# Editing an antibody Fv against a bacterial anti-sigma factor antagonist

The starting design was an antibody Fv that sat against helices and neighboring loops of its target, a bacterial anti-sigma factor antagonist.

Starting design: VH: DVQLKQSGPGLVQPSQSLSITCTVSGFSLTDYQVHWVRQSPGKGLEWLGVIAGNGKTRYNAAFISRLTISKDNSKSQVFFKMNSLQANDTGIYYCGRGDLFFSIDYWGQGTSVTVSS VL: DIQMTQTTSSLSASLGDRVTISCRASQDIGKEVNWYQQKPDGTVKLLIYYASKLASGVPSRFSGSGSGTDYSLTISNLEQEDIATYFCQQSDEGLWTFGGGTKLEIK

Target: MEIVTKKEKGAVVVLLNGKLDAGSSPELEKEIDKIAAEGEKHLILDLAQLSYISSAGLRVILAGSKKLKNKQGSLYVSALGSMVREVFEVSGFSSIIPIFPSSDEALKKIG

Structure prediction before any mutation:
């Protein structure tokens, strides 16, 4: 899985390309931990290029959301494809993680 | 206290439908998932499907053509209906509470189902 | 599909023994494994979730461990009430799958 991190006005955008599963989840966890440790409060996970997510991946997103909330911030998700959106909806993540149609829409809401 | 109580007929004729009602207490169906799992002599434990707090469903692909899970939040009831039962559908059917796709933390007592020929 | 394998289908042990039940996944599941106890009367309880976390109300003589593809459930100081069948289950991929179970009997 490829991770691209971009600083924007008021948030950090993290783009994921590939699959977020048990094998790739540690890499995302480290990136989220690093961003939070640098004092960033708002993190947008851009999932436009994510083809698959497992429960291990959902757990990392949940842990990241709690970590940023403890630092008075938030984790946001954007650009869900239909398959990943269904996983978020059935799992109940759509009721606890803010979801936006695009990272641009999420940035407008934050800033 | 969290509890799931199951009802429904135990003996089913071949090609008939199975209906089980899972009545829950101690939690809201809008806050939790309800999963269905069966145990059969030939295949052991099999996950059949889930209904989420928002009413969305997901099914095991092997059962999707004949399985419907629905619920009534105000009555705290989840309904399981499976059509076209055959002898290899004989087993014990369980409902169970789930949270965020991680586990089934409370189970119903099970419904023993026999498909006679 | 992720296959969960419990190679030991049946196990006999004495009261007070330490028993370990193994479970292997066909791929890395990132500790997304649960353990269930099914009593002879058919009642099922969650014992362990996320490989090693003890479920509410479960005695501390139960523990879980493992990572990657290899997981285990340990029962220390075996008691009569521990007569049951024990199932591992992966929750990482959407089609949840269970091990074949390990039936524990007391000598």

Residues are numbered sequentially along each chain. All structures and outcomes were computed rather than measured, with each effect judged by comparing predicted interfaces.

Heavy Leu100, Phe101 and Phe102, in CDR-H3, covered a largely hydrophobic surface that included target Val90, Phe93 and Ile96. Heavy Gln33, Ala52 and Lys56 met the stretch from target Glu89 to Ser91. The light chain's CDR-L3 hydrogen-bonded to target Tyr52 and Ser54 through Ala56, while light Glu32 and Tyr50 lay against target Arg59.

## Round 1: heavy p.Gln33Val

With heavy p.Gln33Val, binding was expected to decrease relative to the parent sequence, meaning the best design so far. The CDR-H1 glutamine had hydrogen-bonded to the backbone of target Val90 and Ser91. Valine, shorter and without an amide, only grazed that stretch, and heavy Ala52 and Phe101 also lost their packing on target Val90. The polar anchor probably mattered, and glutamine stayed.

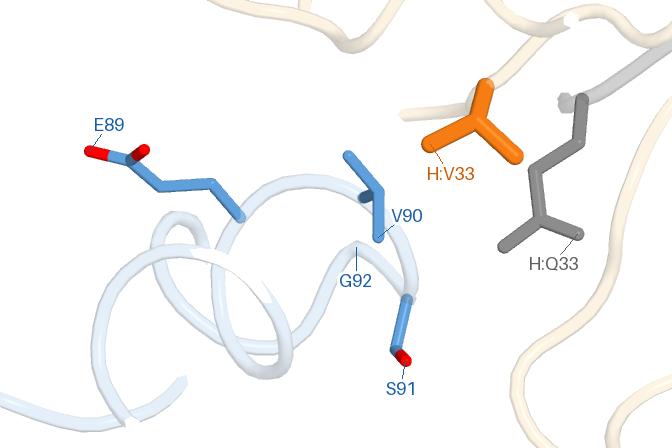
Heavy p.Gln33Val beside target Glu89 to Gly92, with the old side chain gray, the new one orange and target residues blue. Only one of the repeated predictions is pictured each time, with dashes for its possible hydrogen bonds; the description keeps to bonds found in a majority of the models.

## Round 2: light p.Gly30Pro

Light p.Gly30Pro was evaluated for binding, and the prediction was strongly unfavorable. Glycine had only brushed target Ala22, and the proline variant could not be placed reliably. Proline may have forbidden a CDR-L1 backbone shape that glycine allowed, though the contacts could not establish this. The edit was dropped.

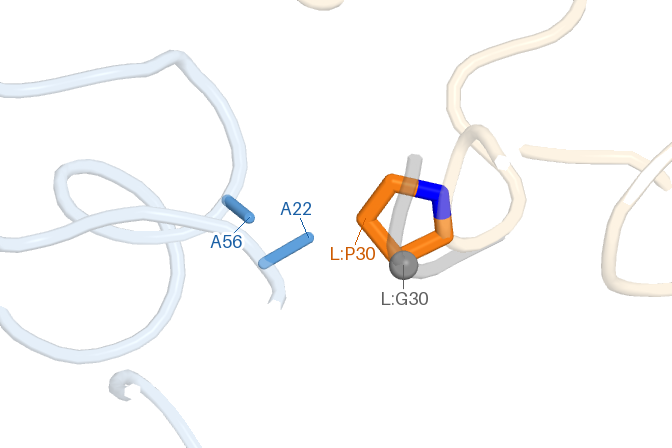
Light p.Gly30Pro with target Ala22 and Ala56.

## Round 3: light p.Asp92Glu

I'd call light p.Asp92Glu a winner for predicted binding. Aspartate had hydrogen-bonded to target Ser54 and the backbone of Ser55 and Ala56. Glutamate still bonded to those residues, added a hydrogen bond to the backbone of target Ala22, and packed against Ala22 and Ser54. Its extra methylene apparently let the same charge reach another target loop. Light Glu92 entered the parent sequence.

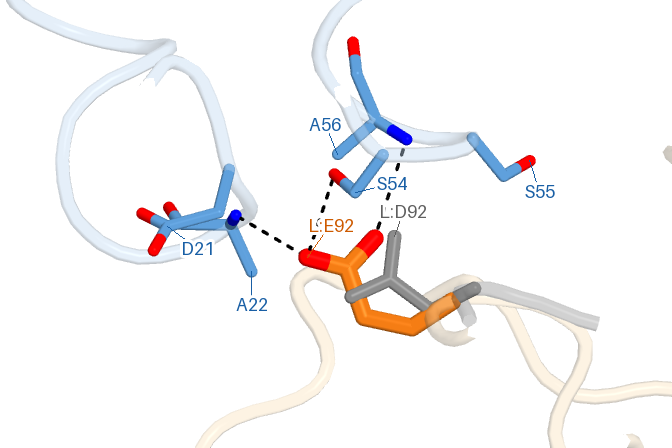
Light p.Asp92Glu with target Asp21, Ala22 and Ser54 to Ala56.

## Round 4: heavy p.Lys56Arg

Once heavy p.Lys56Arg was introduced, binding was expected to stay about level. The CDR-H2 lysine had rested against target Glu89 and formed a salt bridge with it. Arginine lay against target Glu89 and Val90 without that bridge, so added packing may have offset the loss. Lysine remained.

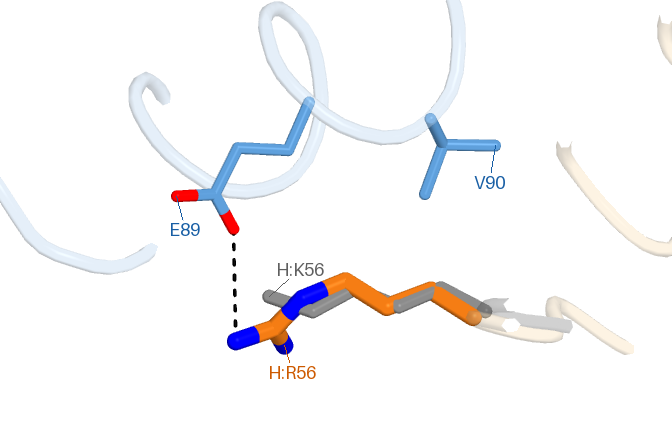
Heavy p.Lys56Arg beside target Glu89 and Val90.

## Round 5: heavy p.Phe102Ile

For heavy p.Phe102Ile, the computed effect on binding was unfavorable. Phenylalanine had spanned target Ser55, Arg59 and Phe93, whereas isoleucine made no lasting contact. The smaller, branched side chain probably lacked the ring's reach and flat face, despite being hydrophobic. Phenylalanine was retained.

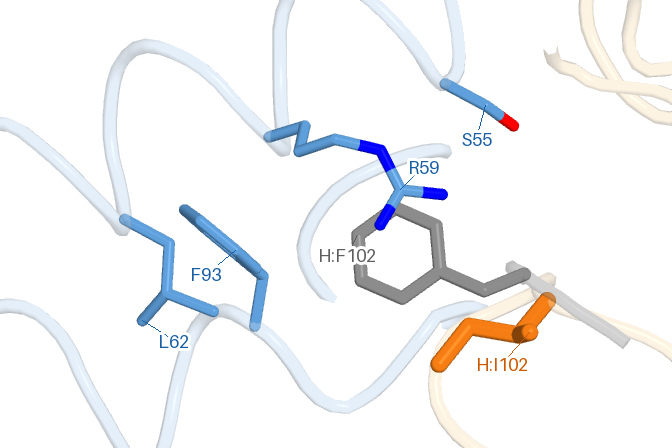
Heavy p.Phe102Ile with target Ser55, Arg59, Leu62 and Phe93.

## Round 6: light p.Leu95Pro

I'd count light p.Leu95Pro as a predicted gain in binding. Neither residue made steady contact with the target, but CDR-H3 rearranged. Heavy Phe101 moved onto target Leu58, Arg59 and Leu62, while heavy Phe102 left target Ser55, Arg59 and Phe93 and came to lie on Val90 and Ser91.

Proline restricts the backbone, and CDR-L3 normally adjoins the heavy chain, so the benefit may have come indirectly through the seating of these rings. Light Pro95 was carried forward alongside Glu92.

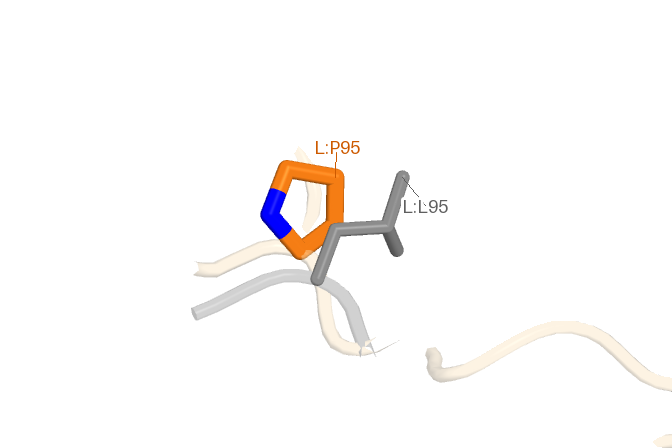
Light p.Leu95Pro, with no target residue near enough to be drawn.

## Round 7: light p.Glu93Ala

With light p.Glu93Ala, binding was expected to fall below that of the parent sequence. Glutamate had leaned on target Tyr52, which alanine scarcely reached. Heavy Phe101 also slipped from target Leu58, Arg59 and Leu62 back to Val90 and Ser91. A methyl group was probably too short to cover the tyrosine, and the edit was discarded.

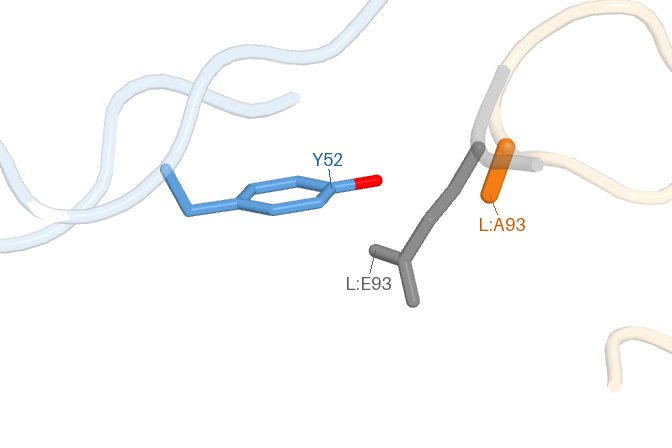
Light p.Glu93Ala beside target Tyr52.

## Round 8: heavy p.Phe101Tyr

Heavy p.Phe101Tyr was assessed, and the binding prediction was unfavorable. Phenylalanine had nestled among target Leu58, Arg59, Leu62 and Phe93. Tyrosine instead lay on target Val90 and Ser91, with a backbone hydrogen bond to Ser55, while heavy Phe102 shifted to target Ser55, Leu58 and Arg59. Burying a hydroxyl among the leucines may have been costly. Phenylalanine stayed.

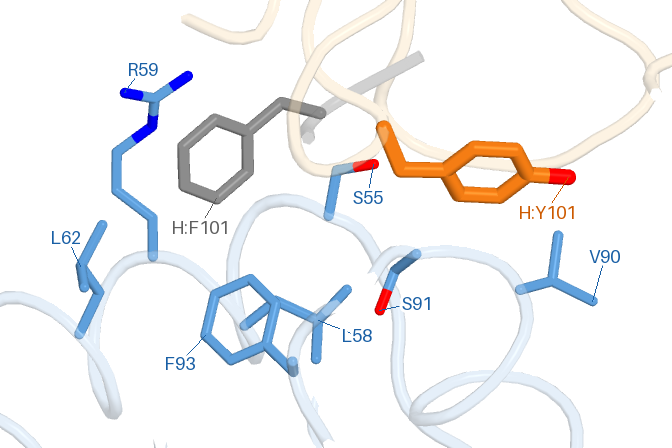
Heavy p.Phe101Tyr with target Leu58, Arg59, Leu62, Val90, Ser91 and Phe93.

## Round 9: heavy p.Val50Pro

I'd call heavy p.Val50Pro a loser for modelled binding. Both residues merely skimmed target Val90, but with proline, heavy Phe101 lost target Leu58, Arg59 and Leu62, and heavy Phe102 moved toward that patch. Proline lacks a backbone NH and may have disturbed the strand supporting the binding loops. Valine was kept.

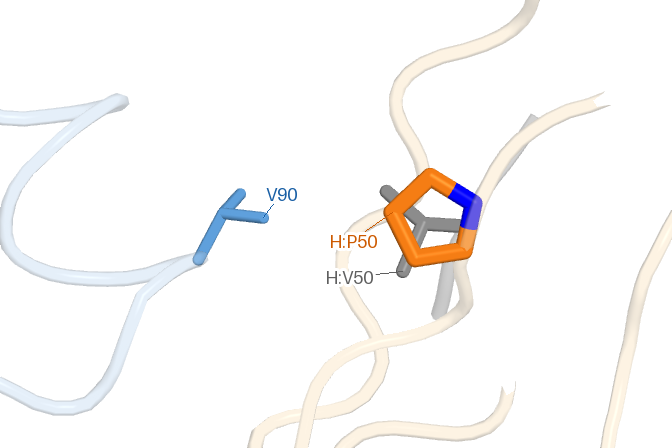
Heavy p.Val50Pro near target Val90.

## Round 10: heavy p.Phe102His

Once heavy p.Phe102His was made, binding was expected to drop sharply. Phenylalanine had covered target Val90 and Ser91, but histidine settled against Ser55. Heavy Gln33 lost its hydrogen bond to target Ser91, and heavy Phe101 lost target Phe93. The smaller, more polar ring probably suited this hydrophobic center poorly, and it was not adopted.

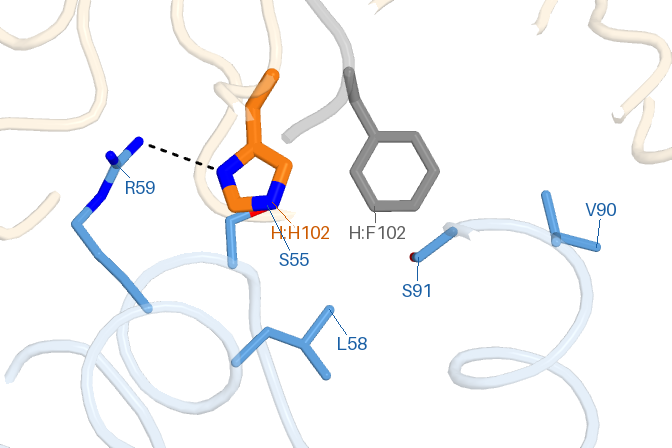
Heavy p.Phe102His with target Ser55, Leu58, Arg59, Val90 and Ser91.

## Round 11: light p.Ile29His

The predicted effect of light p.Ile29His on binding was unfavorable. Either residue made only glancing contact with target Ala22. However, packing was lost between light Glu32 and target Ala56, light Glu92 and target Ala22, and light Glu93 and target Tyr52. Isoleucine likely braced the light-chain loops from within, and it remained.

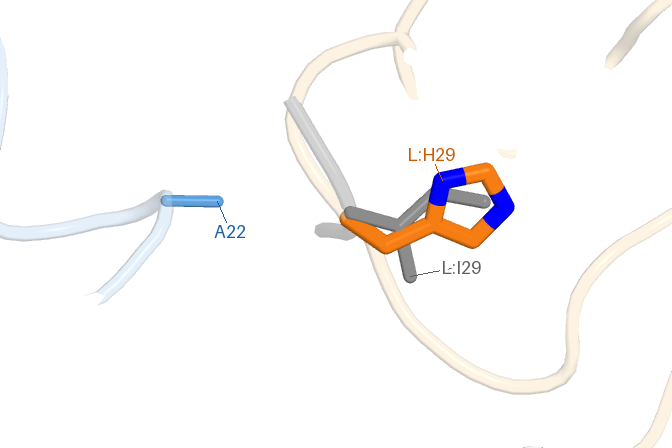
Light p.Ile29His near target Ala22.

## Round 12: light p.Gly94Leu

I'd call light p.Gly94Leu neutral for predicted binding. Glycine had grazed target Tyr52, and leucine found no stable partner. Heavy Phe101 left target Leu58, Arg59 and Leu62 for Val90, so that shift did not always carry a net penalty. New backbone hydrogen bonds, from heavy Leu100 to target Ser91 and heavy Phe101 to target Ser55, may have compensated. The parent sequence kept glycine.

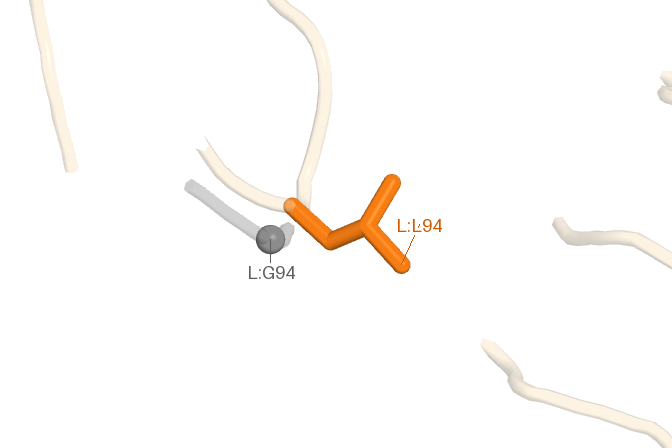
Light p.Gly94Leu, with no target residue close enough to appear.

## Round 13: light p.Ser91Asn

With light p.Ser91Asn, binding was expected to increase over the parent sequence. Serine and asparagine both made a backbone hydrogen bond to target Ser55. The gains lay elsewhere: heavy Phe101 added its own backbone bond to target Ser55, and heavy Phe102 reached target Val87. The larger amide side chain may have helped position CDR-H3. Light Asn91 joined Glu92 and Pro95 in the parent sequence.

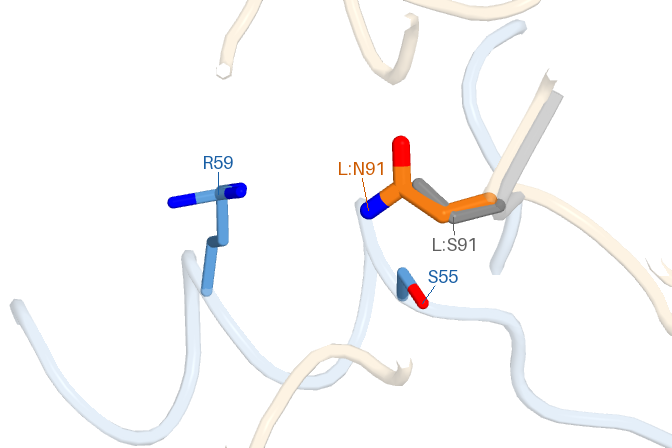
Light p.Ser91Asn with target Ser55 and Arg59.

## Round 14: light p.Glu93Met

Light p.Glu93Met was evaluated for binding, and the prediction was neutral. Methionine rested on target Tyr52 as glutamate had. Together with the alanine result, this suggested that length mattered more here than charge. Glutamate stayed.

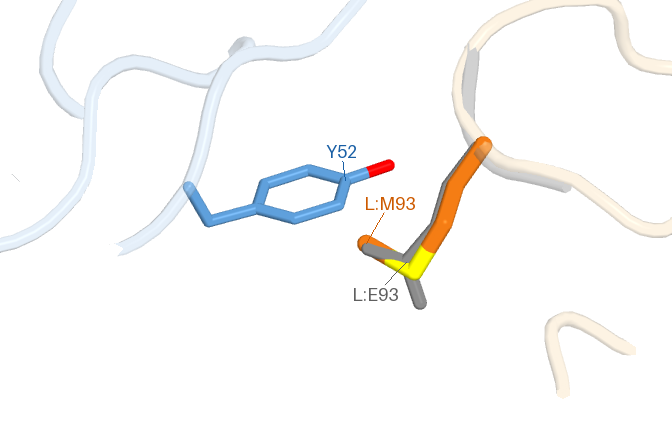
Light p.Glu93Met beside target Tyr52.

## Round 15: heavy p.Lys56Arg

On the updated parent sequence, I'd again call heavy p.Lys56Arg neutral for computed binding. Lysine had engaged only target Glu89, whereas arginine formed salt bridges with Glu86 and Glu89 and packed against Glu86 and Val90. The extra pairing brought no clear benefit, perhaps because water competes well for surface charges. Lysine was retained.

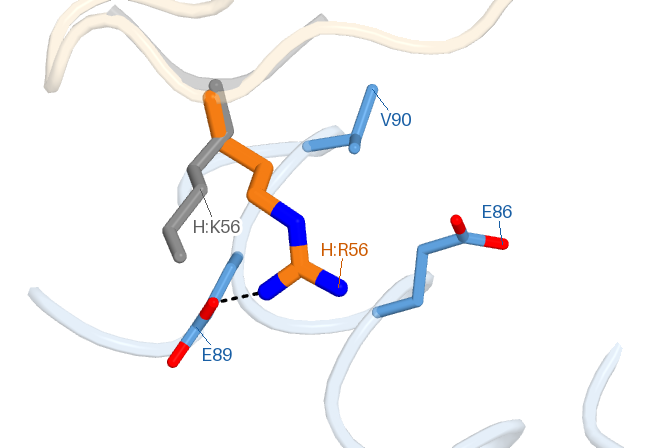
Heavy p.Lys56Arg with target Glu86, Glu89 and Val90.

## Round 16: heavy p.Leu100Ile

After heavy p.Leu100Ile, binding was expected to roughly match the parent sequence. Isoleucine preserved leucine's packing on target Phe93 and Ile96 and traded Gly92 for Ser91, although heavy Phe101 lost target Phe93. This hydrophobic patch seemed to accept either isomer, and leucine stayed.

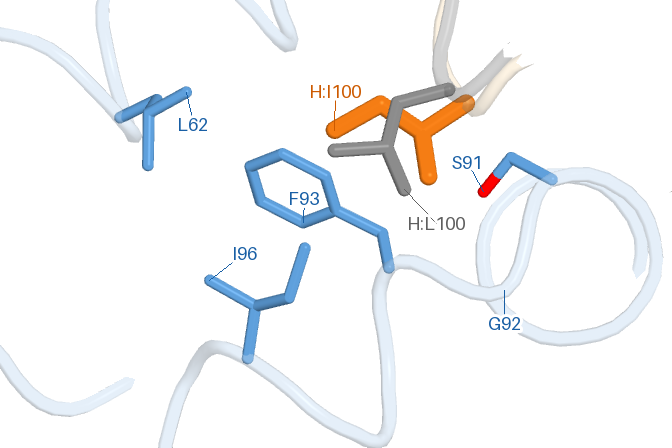
Heavy p.Leu100Ile with target Ser91, Gly92, Phe93 and Ile96.

## Round 17: heavy p.Phe101Trp

For heavy p.Phe101Trp, the binding prediction was strongly unfavorable. Tryptophan kept the backbone hydrogen bond to target Ser55 but abandoned Leu58, Arg59, Leu62 and Phe93 for Val90 and Ser91. Heavy Phe102 in turn lost target Val87 and Val90. The indole was probably too bulky for phenylalanine's site and displaced the neighboring ring. The edit was dropped.

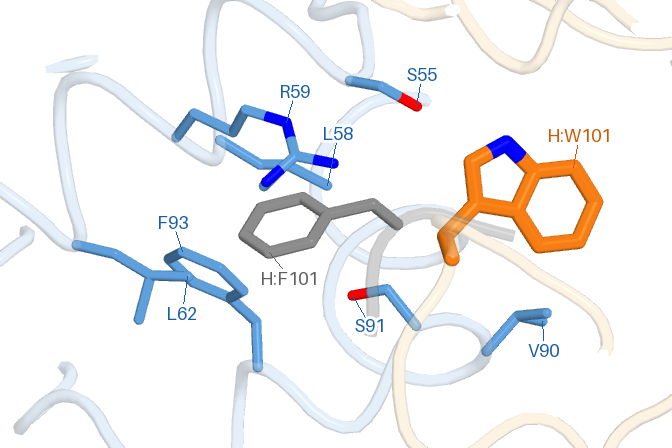
Heavy p.Phe101Trp with target Ser55, Leu58, Arg59, Leu62, Val90, Ser91 and Phe93.

## Round 18: heavy p.Phe102Tyr

I'd count heavy p.Phe102Tyr as a predicted loss in binding. Phenylalanine had lain across target Val87, Val90 and Ser91, and tyrosine kept only Ser91. Heavy Phe101 also lost its backbone bond to target Ser55. The hydroxyl likely fitted poorly beside the valines, and the parent sequence stood.

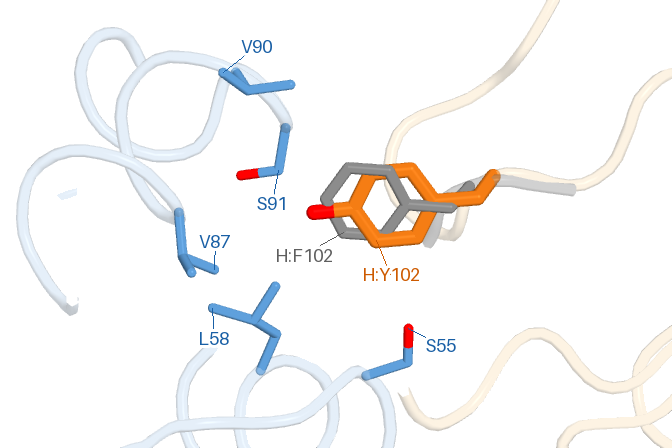
Heavy p.Phe102Tyr with target Ser55, Leu58, Val87, Val90 and Ser91.

## The design with light p.Ser91Asn, p.Asp92Glu and p.Leu95Pro

The best design overall carried these three CDR-L3 edits and an unchanged heavy chain. It was predicted to bind far better than the start, and its interface was modelled with confidence.

Final design: VH: DVQLKQSGPGLVQPSQSLSITCTVSGFSLTDYQVHWVRQSPGKGLEWLGVIAGNGKTRYNAAFISRLTISKDNSKSQVFFKMNSLQANDTGIYYCGRGDLFFSIDYWGQGTSVTVSS VL: DIQMTQTTSSLSASLGDRVTISCRASQDIGKEVNWYQQKPDGTVKLLIYYASKLASGVPSRFSGSGSGTDYSLTISNLEQEDIATYFCQQNEEGPWTFGGGTKLEIK

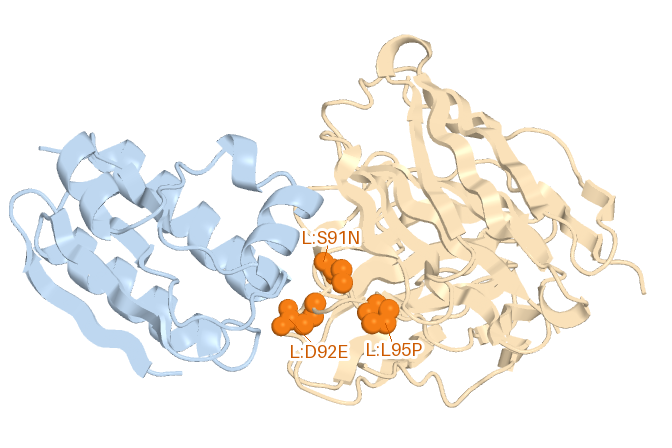
The whole final complex, with the target pale blue, the binder pale orange and side chains that differ from the start as orange spheres.

## What this target wanted from a binder

The predictions favored a hydrophobic center, with heavy Phe101 against target Leu58, Arg59, Leu62 and Phe93, and heavy Phe102 against target Val87, Val90 and Ser91. At heavy position 100, either leucine or isoleucine served to cover target Phe93 and Ile96.

Around that center, they favored polar side chains long enough to reach the target's backbone: heavy Gln33 for target Ser91, and light Glu92 for target Ala22 and Ala56. Glutamate or methionine at light position 93 suited target Tyr52, and lysine or arginine at heavy position 56 suited target Glu89. The salt bridge from light Glu32 to target Arg59 persisted but was never tested directly. Light Asn91 and Pro95 were also favored, apparently for how they seated the heavy-chain rings.

The predictions argued against larger or more polar rings at heavy position 101, against isoleucine or polar rings at heavy position 102, and against short side chains at heavy position 33 or light position 93. They also disfavored proline in place of light Gly30 or heavy Val50, and histidine in place of light Ile29, even though those residues hardly met the target.